# An antibody Fv against a bacterial DNA repair methyltransferase

The antibody covered a surface made mostly of loops, with a little helix, on a bacterial methylated-DNA--[protein]-cysteine S-methyltransferase. The patch mixed hydrophobic side chains, charged side chains and exposed backbone. Every structure and binding outcome here came from computation, not from experiment.

Target sequence: MYLLAMKLDTFWAAGEAEREKVARISLFYRKSNLYAYLKIRRDGIAKSSALLECLKKDLLSYVQGEKISFVNYPLKMDNYSSFFIRIWTLTQEIPYGEFRSYKWLSERAGTKGYRAVGAALARNPFPILVPCHRVIKKNGNLGGYSAGLKLKKKLLKIEGILPAD

Starting Fv: VH: QVQLQQSGPRLVRPSQTLSLTCAISGDSVTYAFAAWSWIRQSPSRGLEWLGRTSFLDKWNNYYAVSVKSRITVNPDTSRNQFTLQLNSVTPEDTALYYCARENEEESGTGYFDYWGQGTLVTVSS VL: QSALTQPASVSGSPGQSITISCTGTSSDMGSDNYVSWYQQHPDKAPKVLLYDVSKRASGVSSRFSGSKSGNTASLTISGLQAEDQADYHCSSTKRNSPTVFGGGTKLTVL

This is the structural model for those sequences.
């Protein structure tokens, strides 16, 4: 298990890798939340991974407004339901700078269960790489986000979906 | 089903402000997967997109370069409508004006799936 | 002048197929551009036929089909019928760009 913490402009992240696959991405609006997370994860974690260093470079470019494709990063998916994997894979089809409704995603998944789609997005272990921030409510409300609405807004502004401040 | 109903004056004098209203039924002006556009049509220029308003967290307005200095498109959520204001009109602004819903549900890009009935506005002294 | 070029008129006989072209520059009609087609009868608002190059709008006959090659999009109407006599407009859009229209094509059914 490898762990790499990073500052991404105005927010923080931790990337975890296992057997040359990305195992988890965690986003933090505040630095203190990253440090609390690292205290829990300290024991038994190796420091370096070529995969996580490449990911850090791409995430740094992404937060500067570069259109980075993350689809070629190998994701550790072996402990999740086939339904969750399907939702996350379909979410990766949403292009940089675009957004889709929960209805669009449920229809592509072959389900009418909008709550189940929302649950899968809320449990996304790979934010940014699986771009659930690009899924919004029809009424113009951005909806929820696992790392909080403030982070969802930052990602949407980076991609030009919301106007910059 | 979505319907767009236009209203406003059909004769405007040069230098005045053209003002048109589009009332929406069967949808909300805040629907995030639509934009609300004004388009005009004349024999010499054909169809010409003028501008739009859309809502995602905040109102976002975008206008055609040719009219950007004179145009405002305003949403009104309480009446579920949007308006066109075009300042300092000239006879070249004489056209058939349409409001339209720009649908963005299926492709991430817009097409105009519902149109108002059209308002022929004449700019004449 | 219109950003997209269409023929001013086209004609066909009932039962025939006709094709209307719509051509622009790479910036107006390139690989990142999405094309829509509208039918407009006299004294009526335009009605969308196709979007995203070839996708038919709800309720539109399969006689209407679309394609795009390079900077040229095409609308094909098969099995031409009298009610197909109308004006036809193409439009093009892409992310962060305004929508542009063609000059329109008058279809006459002989």
């Amino acid at each position: 298990m490898y762990l790499l913490a990073m500052k991404l402009d105005t927010f923080w992240a931790a990337g975890e890798a296992e057997r040359e696959k990305v195992a988890r991405i965690s986003l933090f609006y505040r630095k203190s939340n990253l440090y609390a997370y690292l205290k829990i994860r300290r024991d038994g974690i190796a420091k370096s991974s070529a995969l996580l260093e490449c990911l850090k470079k791409d995430l740094l470019s992404y937060v500067q407004g570069e259109k980075i494709s993350f689809v070629n990063y190998p994701l550790k998916m072996d402990n999740y339901s086939s339904f969750f994997i399907r939702i996350w894979t379909l979410t990766q089809e949403i292009p940089y700078g675009e957004f889709r409704s929960y209805k669009w995603l449920s229809e592509r998944a072959g389900t009418k269960g909008y709550r189940a789609v929302g649950a899968a997005l809320a449990r996304n272990p790979f934010p940014i790489l699986v771009p659930c921030h690009r899924v919004i409510k029809k009424n113009g409300n951005l909806g929820g986000y696992s790392a909080g609405l403030k982070l969802k807004k930052k990602l949407l502004k980076i991609e030009g979906i919301l106007p910059a401040d | 089903q979505v319907q767009l109903q236009q209203s406003g004056p059909r004769l405007v004098r040069p230098s005045q402000t053209l003002s048109l209203t589009c009332a929406i039924s069967g949808d909300s002006v805040t629907y995030a997967f639509a934009a609300w556009s004004w388009i005009r049509q004349s024999p010499s220029r054909g169809l010409e997109w003028l501008g739009r308003t859309s809502f995602l967290d905040k109102w976002n307005n975008y206008y055609a370069v040719s009219v950007k200095s004179r145009i405002t498109v305003n949403p009104d959520t309480s009446r579920n409508q949007f308006t066109l204001q075009l300042n300092s009109v000239t006879p070249e602004d004489t056209a058939l004006y349409y409001c339209a819903r720009e649908n963005e549900e299926e492709s991430g890009t817009g097409y105009f799936d519902y149109w108002g009935q059209g308002t022929l506005v004449t700019v004449s002294s | 002048q219109s950003a997209l070029t269409q023929p001013a008129s086209v004609s066909g006989s009932p039962g025939q197929s006709i094709t209307i072209s719509c051509t622009g520059t790479s910036s107006d009609m390139g690989s990142d551009n999405y094309v829509s087609w509208y039918q407009q009868h006299p004294d009526k608002a335009p009605k969308v036929l196709l979007y995203d190059v070839s996708k038919r709008a709800s309720g539109v006959s399969s006689r209407f089909s679309g394609s795009k090659s390079g900077n040229t999009a095409s609308l094909t109407i098969s099995g031409l019928q009298a009610e197909d006599q109308a004006d036809y407009h193409c439009s093009s859009t892409k992310r962060n760009s305004p929508t542009v229209f063609g000059g329109g094509t008058k279809l006459t059914v002989l």

Numbering runs sequentially along each chain rather than following an antibody scheme. Antibody residues are marked heavy-chain or light-chain, and the template means the best design at the time of each trial.

In the starting model, heavy-chain F33 lay against target F99, R100, S101, I136 and K138, while heavy-chain L56 met target F99, I136, G140, L142 and L162. Backbone hydrogen bonds joined heavy-chain A32 to target K138 and heavy-chain D57 to target G140. Salt bridges linked heavy-chain D57 to target K153 and light-chain R95 to target E98.

## Trial 1: Heavy-chain Y31R

Heavy-chain Y31R, in CDR-H1, left predicted binding about the same, and the template was kept. The tyrosine had rested against target K138, whereas arginine put a positive charge near that lysine. Elsewhere, salt bridges appeared from heavy-chain E105 to target K138 and from light-chain D32 to target K67, and light-chain R95 reached target G97. These gains may have offset the repulsion.

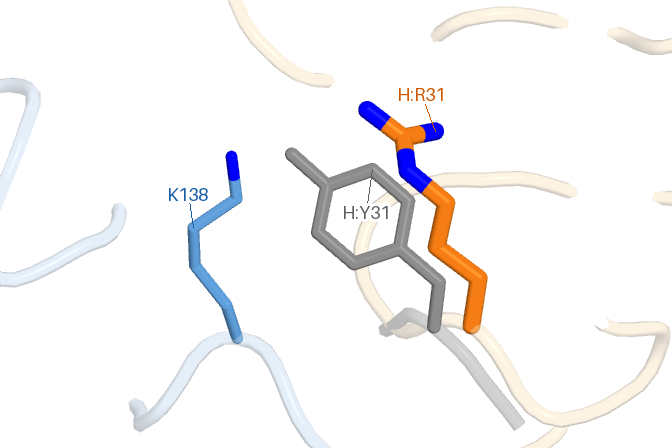
Heavy-chain Y31R beside target K138, with the old side chain gray, the new one orange and the target blue. These views use one predicted model apiece and draw its polar contacts as dashes; the description keeps to bonds found in a majority of the models.

## Trial 2: Heavy-chain L56H/light-chain R95S

With heavy-chain L56H/light-chain R95S, in CDR-H2 and CDR-L3, the modelled interface deteriorated sharply, and neither substitution was kept. The variant could not be placed reliably on the target, so its contacts were unknown. A polar histidine may have suited the leucine's hydrophobic site poorly, and serine lacked the charge that had paired with target E98. The trial could not separate these effects.

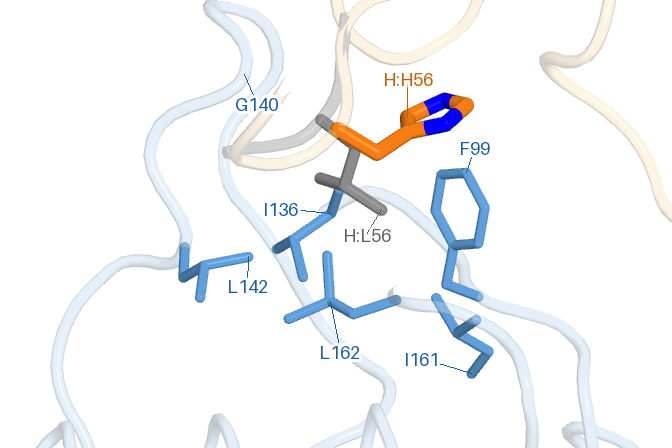
Heavy-chain L56H, laid onto the earlier pose, among target F99, I136, L142 and L162.

## Trial 3: Heavy-chain F55Y/E106L

Heavy-chain F55Y/E106L, in CDR-H2 and CDR-H3, was predicted to strengthen binding and became the template. The tyrosine lay on target G140 just as phenylalanine had. The glutamate had made no stable contact, but its leucine replacement leaned against target R100, and light-chain R95 gained contact with target G97. An arginine's hydrocarbon stem can support a leucine, which may explain the gain, although neither substitution was tested alone.

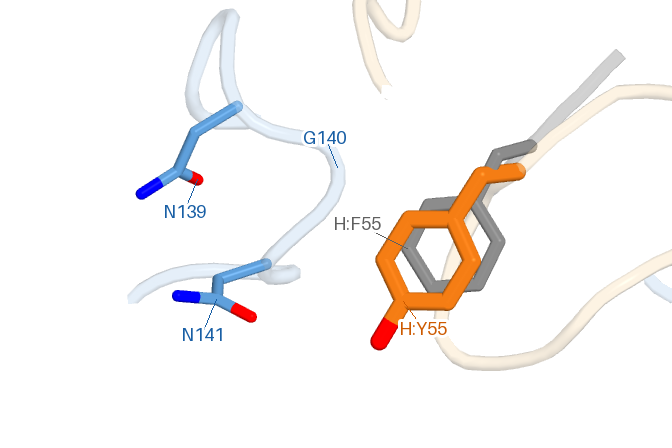
Heavy-chain F55Y next to target N139, G140 and N141.

## Trial 4: Heavy-chain G108K

The modelled interface improved with heavy-chain G108K, in CDR-H3, and the substitution was carried forward. Glycine had no lasting contact with the target, while lysine formed a salt bridge with target E98. Nearby, heavy-chain L106 reached target W104, on a helix. A long, positive side chain probably suited this acidic spot and may also have helped settle the loop.

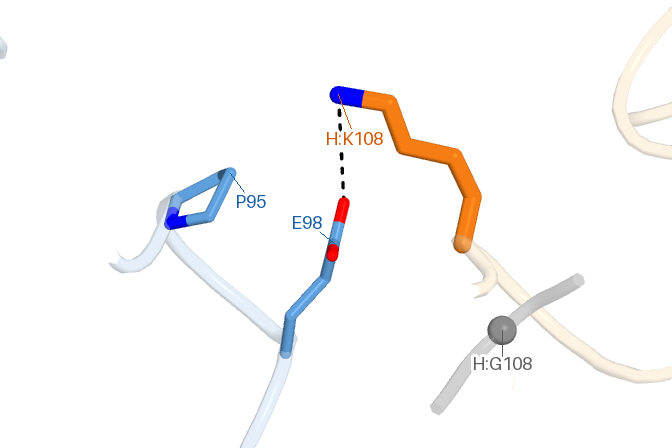
Heavy-chain G108K near target P95 and E98.

## Trial 5: Heavy-chain N60H

Heavy-chain N60H, in CDR-H2, made no clear difference to predicted binding and was not adopted. Asparagine and histidine both rested on target P163. The ring apparently offered that proline little that the amide had not already provided.

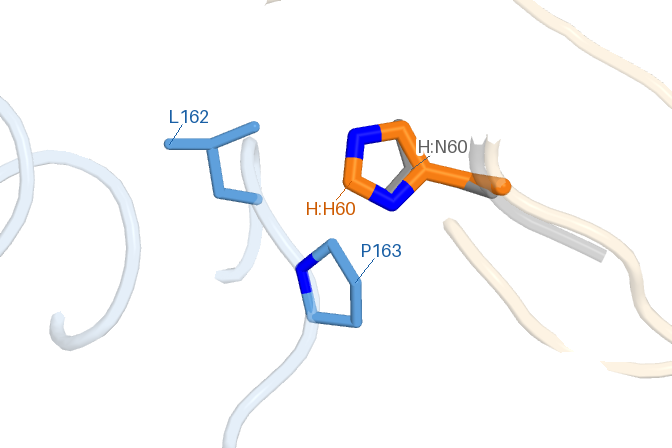
Heavy-chain N60H beside target L162 and P163.

## Trial 6: Heavy-chain L56F

Heavy-chain L56F, in CDR-H2, was predicted to weaken binding, so leucine stayed. Phenylalanine still touched target F99, I136, L142 and L162, but traded target G140 for I161. Light-chain N96 gained contact with target P163, while heavy-chain L106 lost target W104. Hydrophobicity alone seemed insufficient, perhaps because the larger, flat ring altered how the antibody sat.

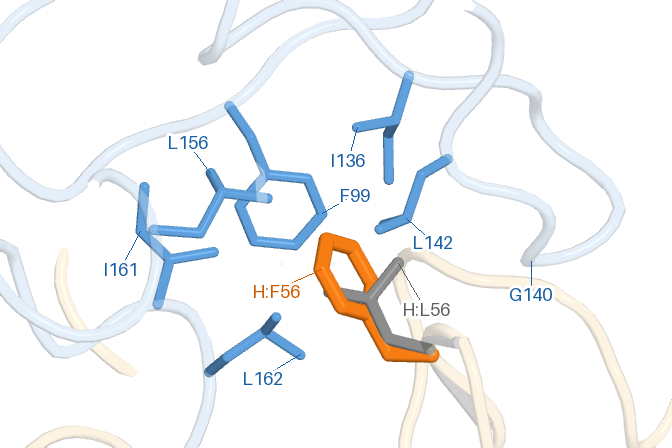
Heavy-chain L56F among target F99, I136, G140, L142, I161 and L162.

## Trial 7: Heavy-chain Y31L

After heavy-chain Y31L, in CDR-H1, the modelled interface deteriorated greatly, and the template was unchanged. Leucine met target K138 as tyrosine had, yet heavy-chain L56 lost target I136 and G140, and heavy-chain L106 lost target R100. The local contact did not explain these wider losses. Since arginine had been tolerated earlier, the position may prefer a long side chain with a polar end.

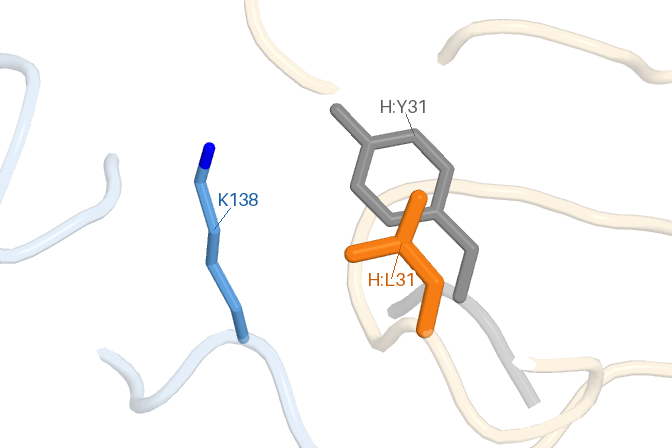
Heavy-chain Y31L next to target K138.

## Trial 8: Heavy-chain S107Y

Heavy-chain S107Y, in CDR-H3, weakened predicted binding and was set aside. Serine had only grazed target E98. Tyrosine lay against target R100 instead, and the neighbouring heavy-chain K108 lost its salt bridge with target E98. The bulky ring may have gained its own contact at the expense of a more useful one.

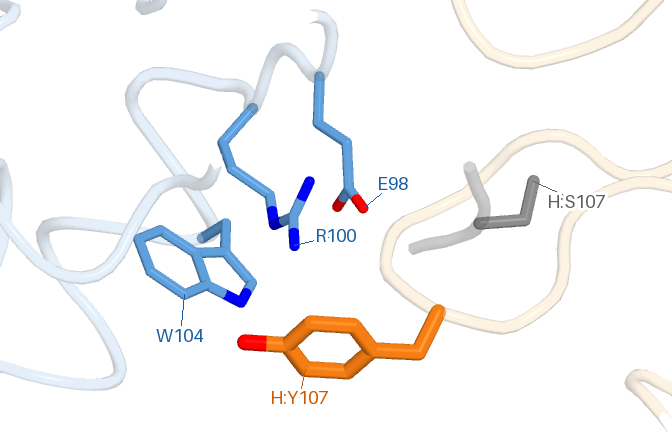
Heavy-chain S107Y with target E98, R100 and W104.

## Trial 9: Heavy-chain K108P

Heavy-chain K108P, in CDR-H3, was predicted to weaken binding severely, and the template kept its lysine. Proline touched target E98 but could not form the salt bridge, and heavy-chain L106 came away from target R100 and W104. Besides removing a charge, proline restricts the backbone, which may have reshaped the loop.

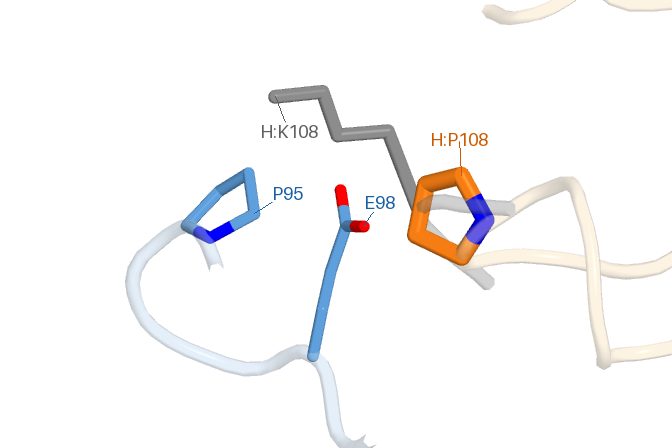
Heavy-chain K108P near target P95 and E98.

## Trial 10: Heavy-chain K108Y

The modelled interface deteriorated with heavy-chain K108Y, which was not retained. In place of the lysine's salt bridge, tyrosine made only glancing contact with target E98. Heavy-chain A32 also lost its packing against target K138, as did heavy-chain L106 against target W104. A neutral aromatic ring was probably a poorer partner for glutamate than a flexible, positive side chain.

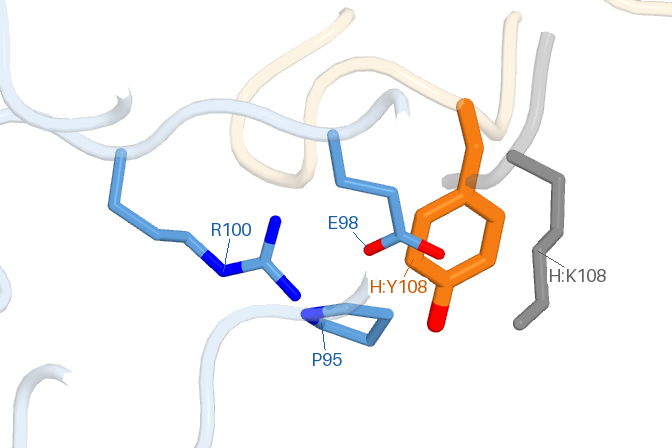
Heavy-chain K108Y with target P95, E98 and R100.

## Trial 11: Heavy-chain Y31L/light-chain D32T

Heavy-chain Y31L/light-chain D32T, in CDR-H1 and CDR-L1, greatly weakened predicted binding and was discarded. In the template, the tyrosine had touched target K138 and the aspartate had formed a salt bridge with target K67. No trustworthy placement emerged for the variant. Heavy-chain Y31L had already been very damaging alone, so any added cost of removing the light-chain charge remained unclear.

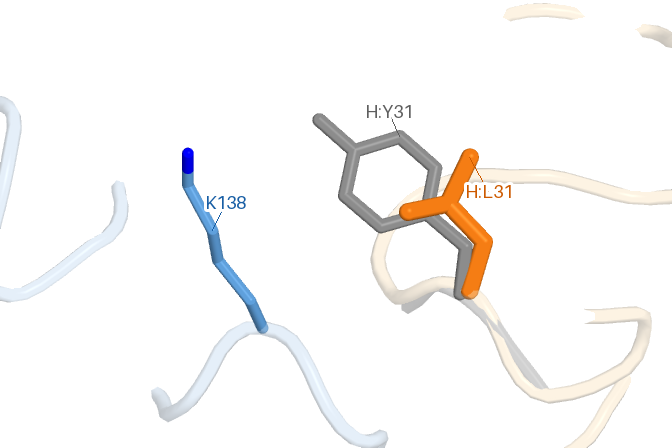
Heavy-chain Y31L, superimposed on the earlier pose, beside target K138.

## Trial 12: Light-chain N96L

With light-chain N96L, in CDR-L3, the modelled interface improved, and this variant became the template. Asparagine had donated a hydrogen bond to the backbone of target G160, whereas leucine settled against target P163. Surface hydrogen bonds compete with water, so covering the nonpolar proline ring may have been worth more than the lost bond.

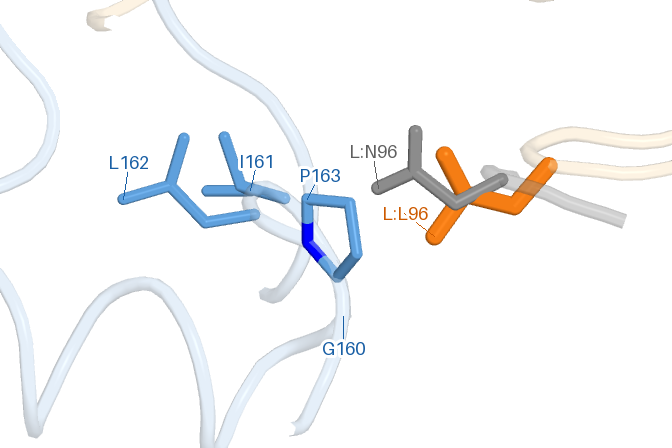
Light-chain N96L alongside target G160, I161, L162 and P163.

## Trial 13: Heavy-chain K108Y

Heavy-chain K108Y, now made on the template carrying light-chain N96L, was predicted to weaken binding greatly and was dropped. In this template, lysine lay against target E98 without a salt bridge. Tyrosine kept that contact, added target F99 and hydrogen-bonded to its backbone. These extra contacts did not explain the result, although lysine's charge may still have mattered near the glutamate.

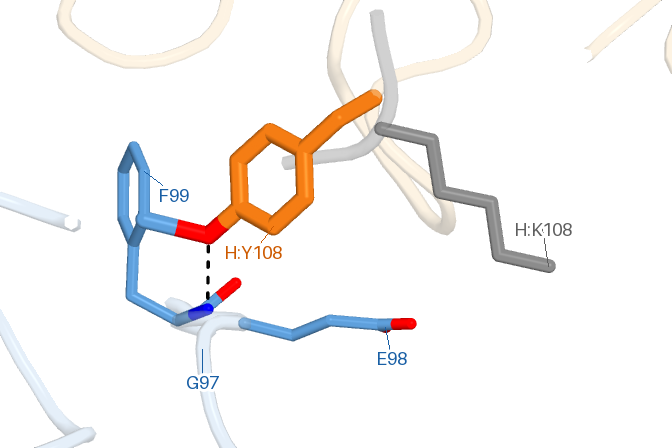
Heavy-chain K108Y beside target G97, E98 and F99.

## Trial 14: Heavy-chain L56N

Heavy-chain L56N, in CDR-H2, made the modelled interface deteriorate steeply, and the template stood. Leucine had nestled among target F99, I136, G140, L142 and L162, but the asparagine variant had no dependable binding position. The two side chains are similar in size, so the likely problem was placing a polar amide in hydrophobic surroundings.

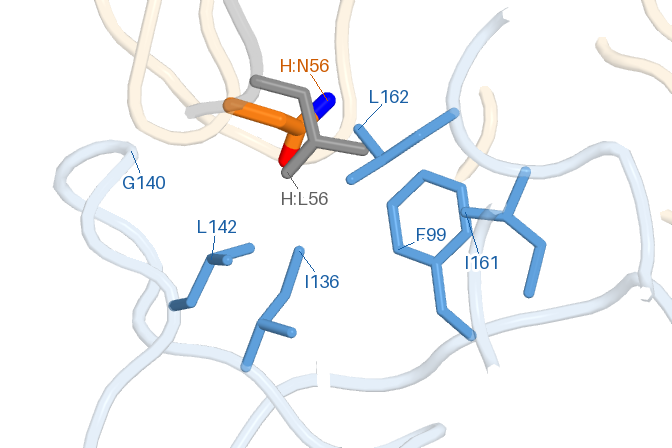
Heavy-chain L56N, overlaid on the earlier pose, among target F99, I136, L142 and L162.

## Trial 15: Heavy-chain F33N/Y55W

Predicted binding weakened with heavy-chain F33N/Y55W, in CDR-H1 and CDR-H2, and neither substitution was carried forward. Phenylalanine had spanned target F99, R100, S101, I136 and K138, of which asparagine kept only F99. Tryptophan stayed on target G140 and added a hydrogen bond to the backbone of target N139. Packing was also lost between heavy-chain A32 and target K138, and between heavy-chain L56 and target L142. Losing the broad aromatic contact was a plausible cause, but the tryptophan could also have contributed.

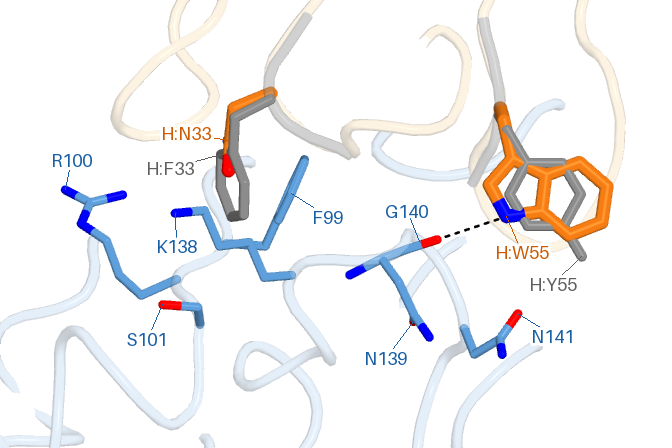
Heavy-chain F33N/Y55W with target F99, R100, S101, K138, N139 and G140.

## Trial 16: Heavy-chain L56T

Heavy-chain L56T, in CDR-H2, was predicted to weaken binding by a wide margin and was not kept. Of the leucine's partners, threonine retained only target L162. A new hydrogen bond from light-chain R95 to the backbone of target G97 did not compensate. Threonine was probably too short and too polar to fill the site.

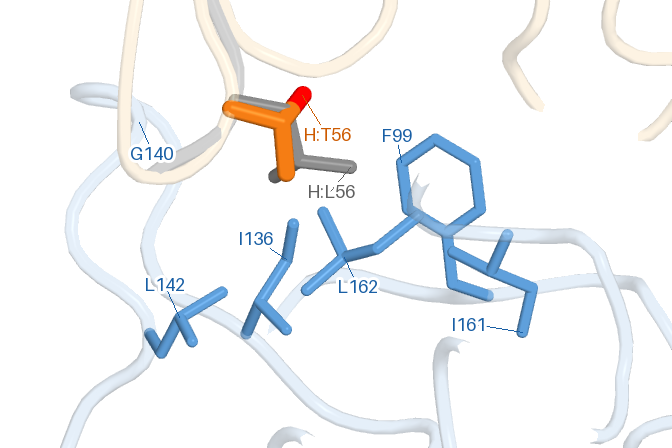
Heavy-chain L56T among target F99, I136, G140, L142 and L162.

## The resulting design

The best design was the variant from trial 12, carrying heavy-chain F55Y/E106L/G108K and light-chain N96L. Its modelled interface was greatly improved over the start, although confidence in that interface was only moderate.

Final Fv: VH: QVQLQQSGPRLVRPSQTLSLTCAISGDSVTYAFAAWSWIRQSPSRGLEWLGRTSYLDKWNNYYAVSVKSRITVNPDTSRNQFTLQLNSVTPEDTALYYCARENEELSKTGYFDYWGQGTLVTVSS VL: QSALTQPASVSGSPGQSITISCTGTSSDMGSDNYVSWYQQHPDKAPKVLLYDVSKRASGVSSRFSGSKSGNTASLTISGLQAEDQADYHCSSTKRLSPTVFGGGTKLTVL

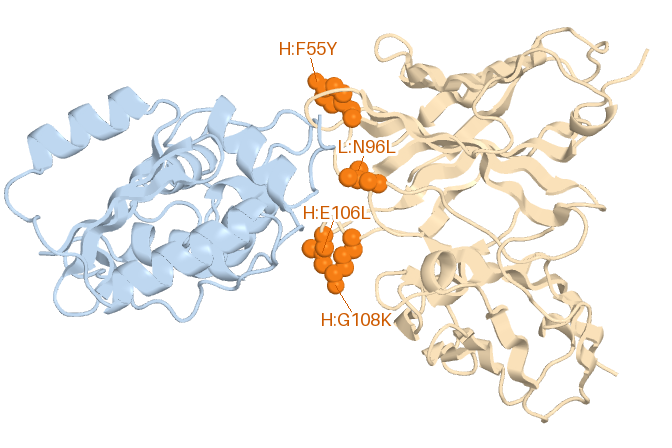
The final complex, with the target pale blue, the antibody pale orange and the side chains that differ from the start as orange spheres.

## What this target wants from a binder

The predictions favored a hydrophobic centre built on leucine at heavy-chain 56, set among target F99, I136, G140, L142 and L162. Beside it, heavy-chain F33 supplied a broad aromatic contact, though its contribution was never isolated. Heavy-chain A32 and D57, never varied, held the backbone of target K138 and G140, with the aspartate also pairing with target K153.

Around that centre, the models preferred lysine at heavy-chain 108 near target E98, a small serine at heavy-chain 107, and leucine at light-chain 96 against target P163. Heavy-chain Y55 on target G140 and heavy-chain L106 on target R100 were favored as a pair. Heavy-chain 31 accepted tyrosine or arginine, and heavy-chain 60 asparagine or histidine.

The predictions argued against polar or bulkier residues at heavy-chain 56, leucine at heavy-chain 31, tyrosine at heavy-chain 107, and proline or tyrosine at heavy-chain 108. Side chains matched to the local shape and charge generally fared better in the models than larger rings that simply added a contact.